Our target is a YceI family protein from a Thermoleophilia bacterium, and the binder is a 73-residue minibinder. Every structure and every outcome you'll hear about is computed by a model, not measured at the bench, so whether any of these designs really binds is unknown.

The target sequence: MTTATTTPVAAGTWTVDPVHSVVAFVVRHFGINWLRGGFTEFDIALTAAEDGALSLAGTAPVQAISFPNEQLHGHLMSPDFFDAELHPTLSFEADDVDLAGDGTATVRGTLTMRGTTNPIELTGTWAGPVQGLAGDERIGLVLNGEIDRHAYGISWNATLPTGQDAVAAKVKLSAELELVRA
The starting binder: SVAALGGGYDSAEFRQGARIIEAYYEDLRRSRGAEQRRILESALKFLQLMKLFFPEFDREAALREVRRILAAQ

Predicted structure:
Amino acid sequence: MTTATTTPVAAGTWTVDPVHSVVAFVVRHFGINWLRGGFTEFDIALTAAEDGALSLAGTAPVQAISFPNEQLHGHLMSPDFFDAELHPTLSFEADDVDLAGDGTATVRGTLTMRGTTNPIELTGTWAGPVQGLAGDERIGLVLNGEIDRHAYGISWNATLPTGQDAVAAKVKLSAELELVRA
Amino acid sequence: SVAALGGGYDSAEFRQGARIIEAYYEDLRRSRGAEQRRILESALKFLQLMKLFFPEFDREAALREVRRILAAQ
Repeated sequence: MTTATTTPVAAGTWTVDPVHSVVAFVVRHFGINWLRGGFTEFDIALTAAEDGALSLAGTAPVQAISFPNEQLHGHLMSPDFFDAELHPTLSFEADDVDLAGDGTATVRGTLTMRGTTNPIELTGTWAGPVQGLAGDERIGLVLNGEIDRHAYGISWNATLPTGQDAVAAKVKLSAELELVRA
Repeated sequence: SVAALGGGYDSAEFRQGARIIEAYYEDLRRSRGAEQRRILESALKFLQLMKLFFPEFDREAALREVRRILAAQ
């Protein structure tokens, strides 16, 4: 007999409020510094089934990537990186979503990027539900994970004299979401 | 020196990039054959990346130094 953690998330669709949400990433470059970026546009939904099963899905246009350093955007859209003309959208899907009673979150799914789909695990925290200013129900969801960009065919690199990559293979991902019940 | 090729850049990030280019020059001087070709490929890609991060970086002057190093062998 397995005792399941009961989730307080009501059945229905919970959609991201982009005004109060952030989707971001960081990658190490030159061996010593962090290049930080984000997405200016994304759509994310958490679906709660009547039986309590949770799923999470999201998309973002590759063109919505932004950096403090805008000179990199064109390189990132090129075939050497995202190849955005052929692969304009990043997508994420997960049917293994655990929002535990102690406020921990674990999400196991797949990320599709540059036409390749690989498994990914995201971990973090969640809170709610709470009543928003408009009387709407909201939950907060903070998720973190890592990918290897080479596993998606994003393999542009120069090997530094130290043996390190000029732009690291590992990319740290984060999402800090407010989700609103439809 | 590579630091002089920055067109006025003087950030920690630029100085680190300049040190990396100097290290590539040393690796090219010390290497031959297939190893040198591998190092050269990475050096050229890194010079491209430096130009992207630092548009005023004089990439062509850095390339001239690469050619000088190879010709001296």

Round one is Ala23 to Tyr. On the target, the prediction is a probable impairment, and a large one. Ala23 sits on the binder's second helix, where its small methyl group rests against the target's Pro161. With Tyr there, the model no longer settles on a placement it trusts, so there are no new contacts to read. My inference is that the ring is simply too big for a spot that suits Ala. We stay with the starting design.

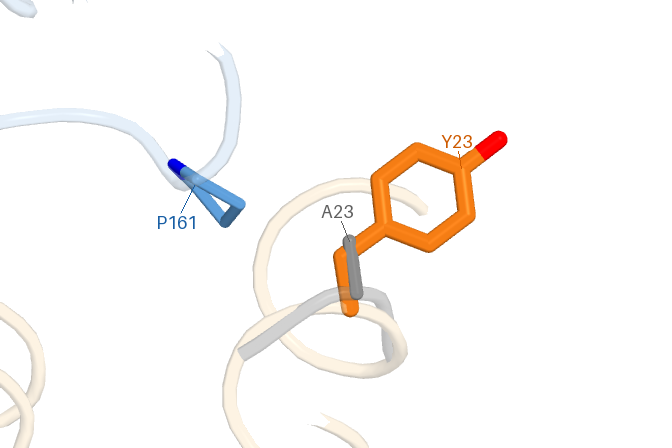
Ala23 to Tyr beside the target's Pro161, with the old side chain in gray, the new one in orange and the target in blue. In every panel, a dashed line is a polar contact in that particular model; only those that persist from model to model count as bonds in the text.

Next, Glu13 to Leu, also on helix 2. Binding is evaluated for this mutation, and it is predicted to help. Glu13 hydrogen-bonds to the target's His29 and lies against His29 and Phe30. Leu13 gives up that hydrogen bond, keeps both neighbours and adds the target's Ile32. A greasy side chain plausibly suits Phe30 and Ile32 better than a charged one does. Leu13 goes into the best design so far.

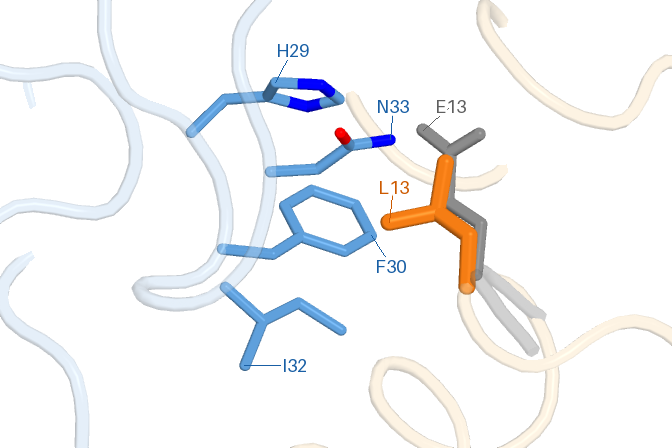
Glu13 to Leu, with the target's His29, Phe30, Ile32 and Asn33.

Now to helix 3, and Leu52 to Asp. The variant's predicted grip on the target is tighter than before. Leu52 touches the target's His75, and its backbone hydrogen-bonds to Asn69. Asp52 keeps both, reaches Leu72 as well, and adds a hydrogen bond to His75. Elsewhere, the binder's Leu49 picks up the target's Val167. The likely reason is that an acidic group pairs well with a histidine. Asp52 is carried forward alongside Leu13.

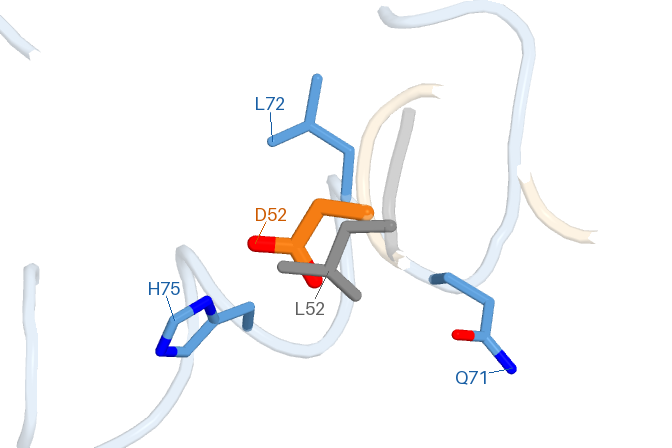
Leu52 to Asp, with the target's Gln71, Leu72 and His75.

The next round is Lys45 to Thr, on the same helix. In summary, the predicted direction for binding is downward, and steeply. Lys45 does two jobs: it lies against the target's Trp156, and its side chain hydrogen-bonds to the backbone of Asn157. Thr45 leaves the model without a pose it can stand behind. Thr is much shorter, so it probably can't do both jobs. Lys45 stays.

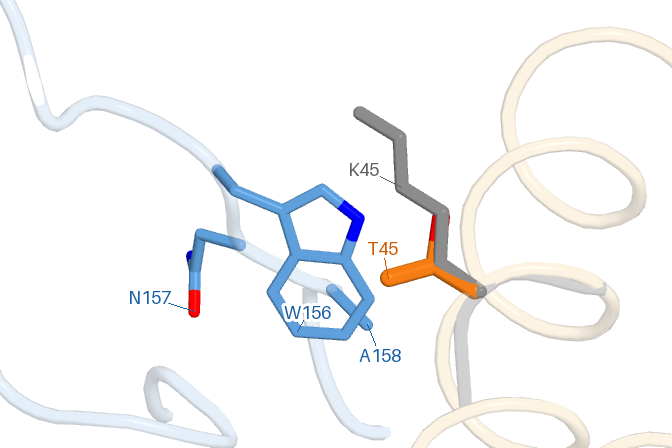
Lys45 to Thr, laid onto the earlier design's pose, with the target's Trp156, Asn157 and Ala158.

Back to position 52, this time Asp52 to Met. Should the binder carry this mutation, its affinity for the target is expected to fall. Met52 still touches Leu72 and His75, and its backbone still hydrogen-bonds to Asn69. What goes missing is the side chain's hydrogen bond to His75, which Met, having no charge, is poorly suited to replace. That missing bond is the likeliest cause. We keep Asp52.

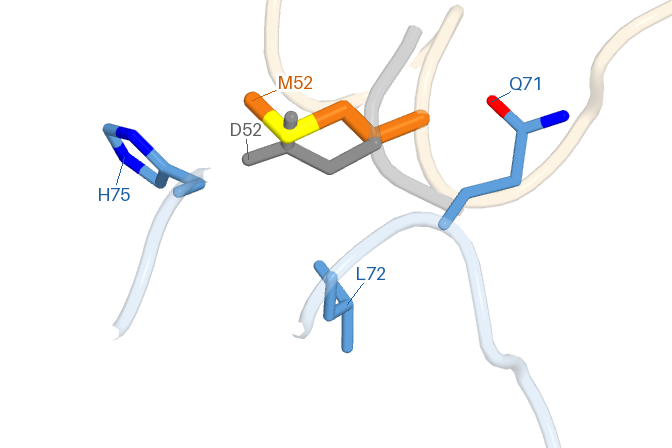
Asp52 to Met, with the target's Gln71, Leu72 and His75.

Here is Ile20 to Arg, in the middle of helix 2. The variant behaves, in the model, as a badly compromised binder. Ile20 rests against the target's Leu160, one greasy side chain on another. Once Arg is in place, the predicted complex loses its definition altogether. Putting a positive charge against a leucine is a plausible reason. Ile20 remains in the best design so far.

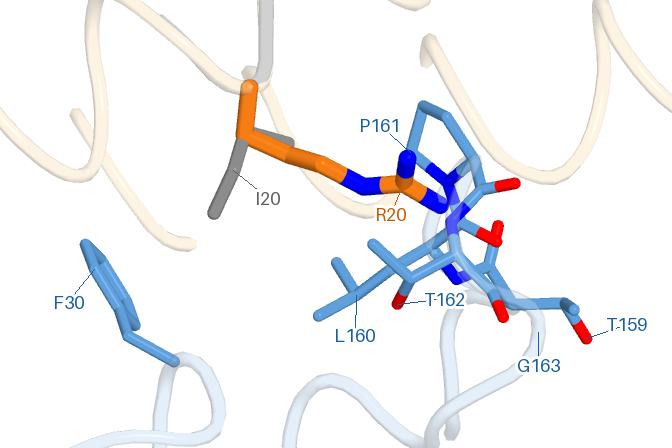
Ile20 to Arg, laid onto the earlier design's pose, with target residues including Phe30, Leu160 and Pro161.

Round seven is Ser42 to Lys, near the start of helix 3. For binding to the target, the model points to a probable impairment, again a large one. Ser42 nestles against the target's Ala158 and Thr159, and its side chain hydrogen-bonds to the backbone of Thr159. Lys42 gives no dependable pose. Lys is polar too, so its length or its charge is the more likely trouble. Ser42 stays for now.

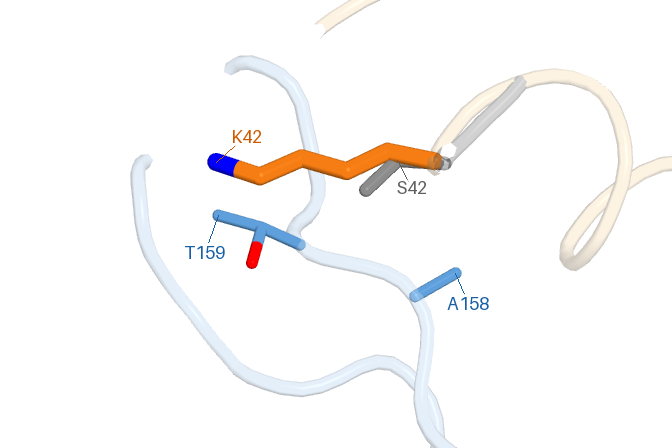
Ser42 to Lys, laid onto the earlier design's pose, with the target's Ala158 and Thr159.

We return to position 45 with Lys45 to Arg. Binding is evaluated for the swap, which is predicted to hurt it badly. This one is instructive, because Arg keeps the positive charge and is also long. Even so, the model can't place the complex with any confidence. So charge alone doesn't seem to be what the surroundings of Trp156 and Asn157 ask for. Lys45 holds its place.

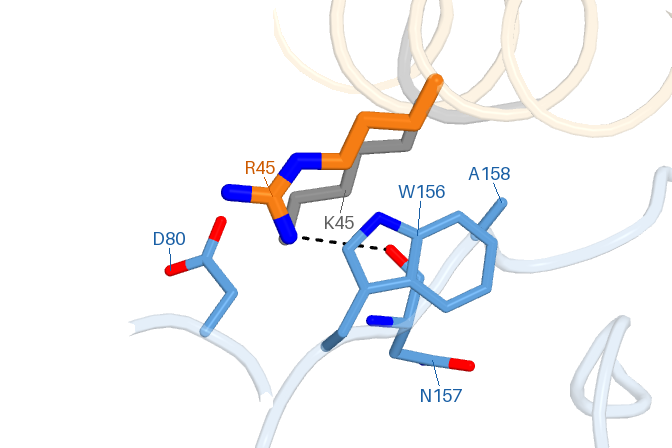
Lys45 to Arg, with the target's Asp80, Trp156, Asn157 and Ala158.

Ser42 comes up again, now as Ser42 to Leu. The variant's grip on the target is predicted to be far looser than before. Ser42's hydrogen bond to the backbone of Thr159 is something Leu has no polar group to make, and Leu is bulkier besides. Either could explain why no reliable pose comes back. The best design so far is unchanged.

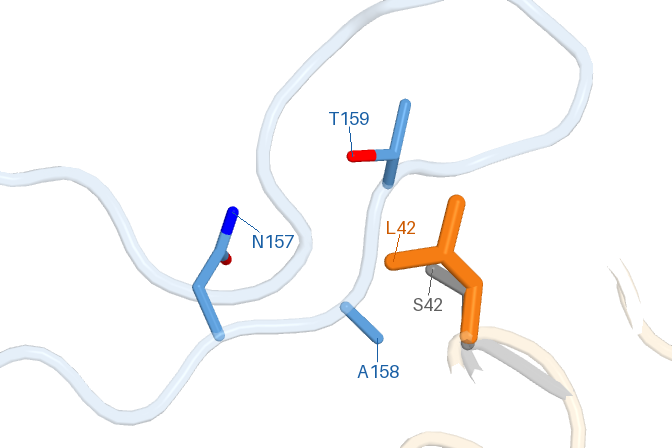
Ser42 to Leu, laid onto the earlier design's pose, with the target's Asn157, Ala158 and Thr159.

Another try at position 45: Lys45 to Gln. The predicted direction for binding is downward, by a wide margin. Gln is polar and can hydrogen-bond, yet the model again finds no placement it trusts. Gln is shorter than Lys and uncharged, and either difference may matter, at a position that has to serve both Trp156 and the backbone of Asn157. We keep the lysine.

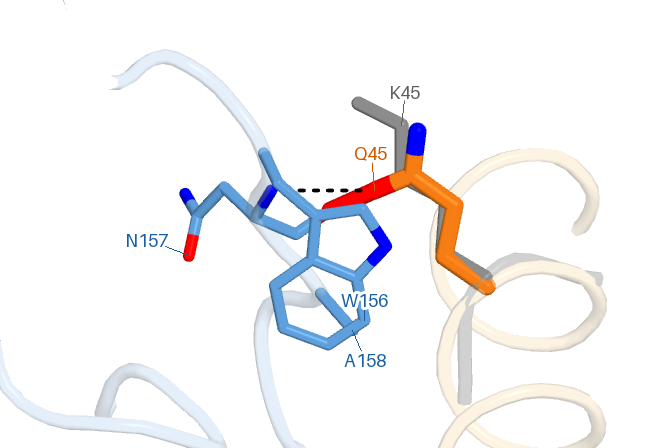
Lys45 to Gln, with the target's Trp156, Asn157 and Ala158.

Now Lys51 to Glu, at the edge of the interface on helix 3. Should the binder carry it, its affinity for the target is expected to fall, though not collapse. Lys51 only grazes the target's Gln71, and Glu51 does just the same. The contacts don't explain this result, so I'll leave it unexplained. Lys51 stays.

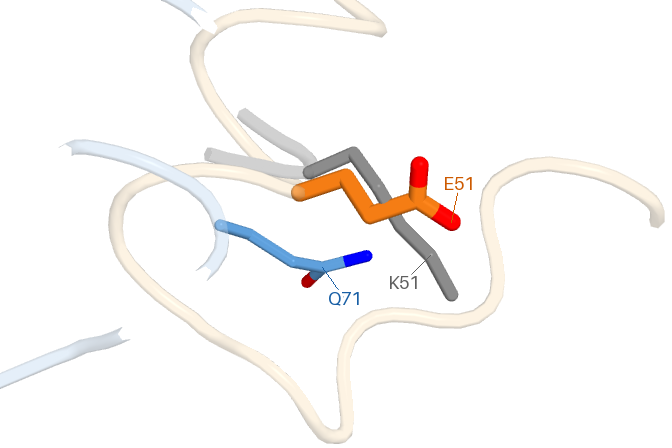
Lys51 to Glu, with the target's Gln71.

Position 45 once more, with Lys45 to Leu. The variant behaves, by prediction, as a severely compromised binder. Leu could in principle offer Trp156 a greasy surface, but it can't make the side-chain hydrogen bond to the backbone of Asn157. That loss probably contributes to the missing pose. Lys45 is still there in the best design so far.

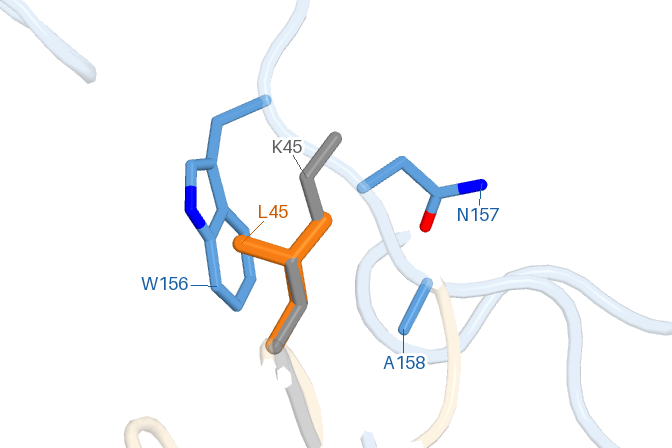
Lys45 to Leu, laid onto the earlier design's pose, with the target's Trp156, Asn157 and Ala158.

Then Ser42 to Tyr. On the target, this is a probable impairment, and the predicted drop is large. Tyr does carry a hydroxyl, as Ser does, but on a big aromatic ring. The model loses the complex here too, which makes size the natural suspect beside Ala158 and Thr159. Ser42 stays put.

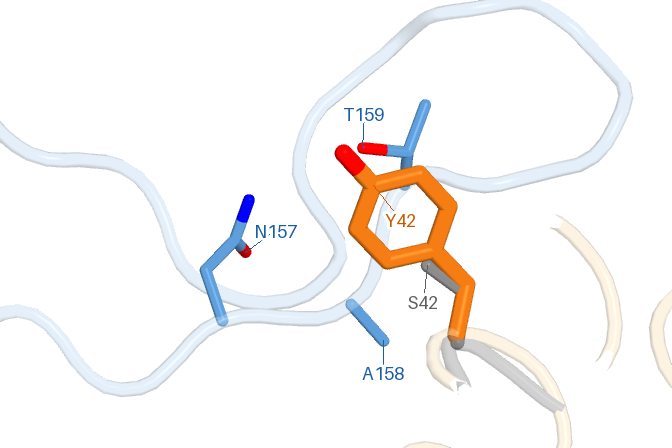
Ser42 to Tyr, laid onto the earlier design's pose, with the target's Asn157, Ala158 and Thr159.

Over to helix 2 for Gly17 to Leu. Binding is evaluated for this mutation as well, and the model predicts that it hurts, severely. Gly17 has no side chain and comes only lightly near the target's Phe30. You might hope Leu would fill that space with something greasy, but no trustworthy pose emerges. Probably there isn't room for the extra bulk. Gly17 is kept.

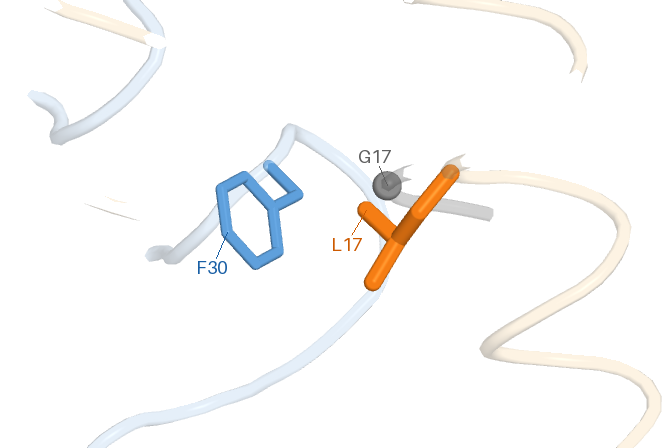
Gly17 to Leu, with the target's Phe30.

The next round is Phe53 to Ile, towards the end of helix 3. The variant's predicted grip on the target is looser than before. Phe53 reaches four target residues: His29, Phe30, Leu35 and Leu72. Ile53 keeps only Phe30, though its backbone gains a hydrogen bond to Asn69. Nearby, Ile20 gains Phe30 and Pro55 gains Gln71, while Leu49 loses Val167 and Asp52 loses Leu72. Ile is greasy but smaller, and likely covers too little. Phe53 stays.

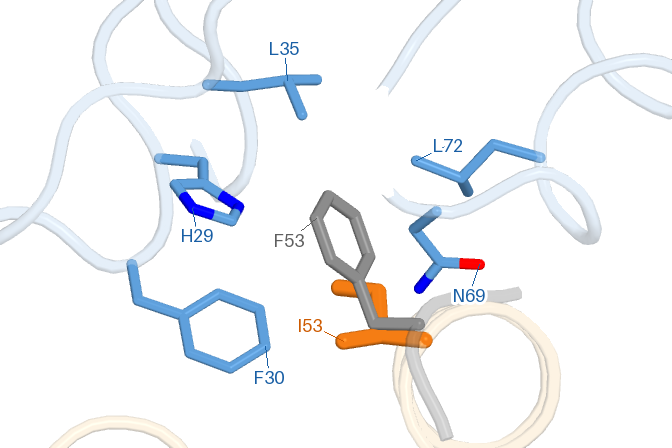
Phe53 to Ile, with the target's His29, Phe30, Leu35, Asn69 and Leu72.

We go back to position 52 for Asp52 to Thr. For binding to the target, the predicted direction is downward. Thr52 touches Gln71 and Leu72, but the hydrogen bond to His75 is gone, and so is the backbone one to Asn69. Pro55 gains Gln71, and Leu49 loses Val167. Thr is polar but carries no negative charge to offer the histidine, which may be the main cost. Asp52 remains.

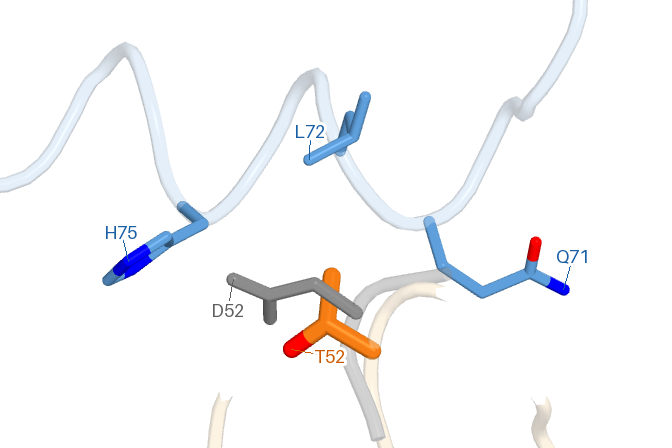
Asp52 to Thr, with the target's Gln71, Leu72 and His75.

And now Ser42 to Asn. Should the binder carry this mutation, its affinity for the target is expected to rise. Asn42 does what Ser42 did: it touches Ala158 and Thr159, and its side chain hydrogen-bonds to the backbone of Thr159. Elsewhere, Gln48 gains the target's His75, while Leu13 lets go of His29. Asn is polar and still fairly small, so it plausibly fits where the larger side chains did not. Asn42 joins the best design so far.

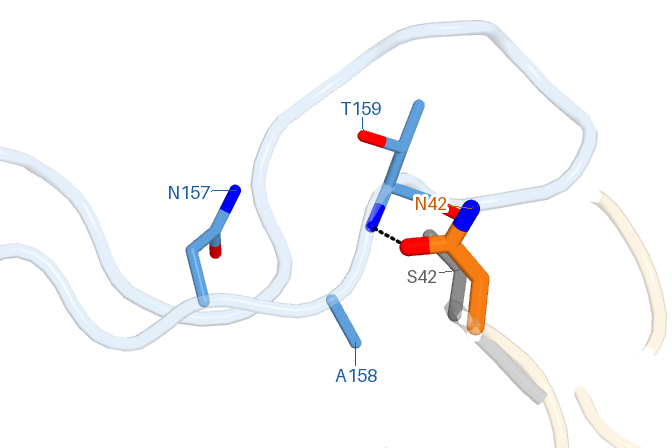
Ser42 to Asn, with the target's Asn157, Ala158 and Thr159.

That was the last round, so the overall best is the design carrying Leu13, Asn42 and Asp52, and it is predicted to bind far better than the starting one.

The final binder: SVAALGGGYDSALFRQGARIIEAYYEDLRRSRGAEQRRILENALKFLQLMKDFFPEFDREAALREVRRILAAQ

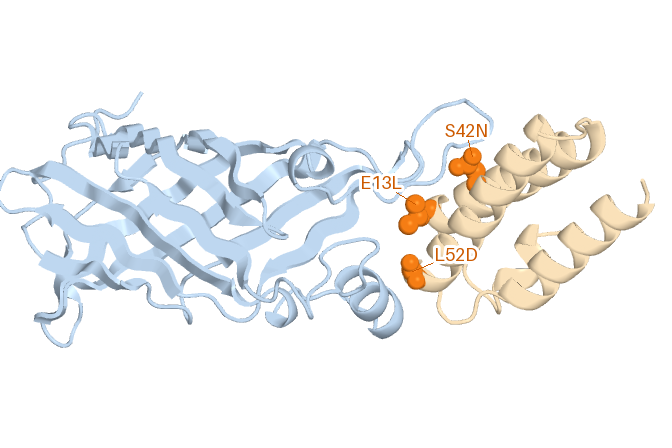
The whole final complex, with the target in pale blue, the binder in pale orange and the side chains that differ from the start as orange spheres.

So what does this target want from a binder? The predictions favor a greasy stripe facing Phe30, Ile32 and Leu160, with Leu at 13, Ile at 20 and a full-sized Phe at 53. They favor Lys at 45, beside Trp156 and the backbone of Asn157: Thr, Arg, Gln and Leu all fare far worse, so neither charge nor length nor greasiness seems enough by itself. At 42 they favor a small polar residue that hydrogen-bonds to the backbone of Thr159, Asn over Ser, and they speak against Lys, Leu and Tyr. At 52 they favor Asp, facing His75, over Leu, Met and Thr. Keep 17 and 23 small, since the one larger residue tried at each fares far worse, and avoid a charge at 20. Lys51 is best left alone too, though there the contacts don't tell us why.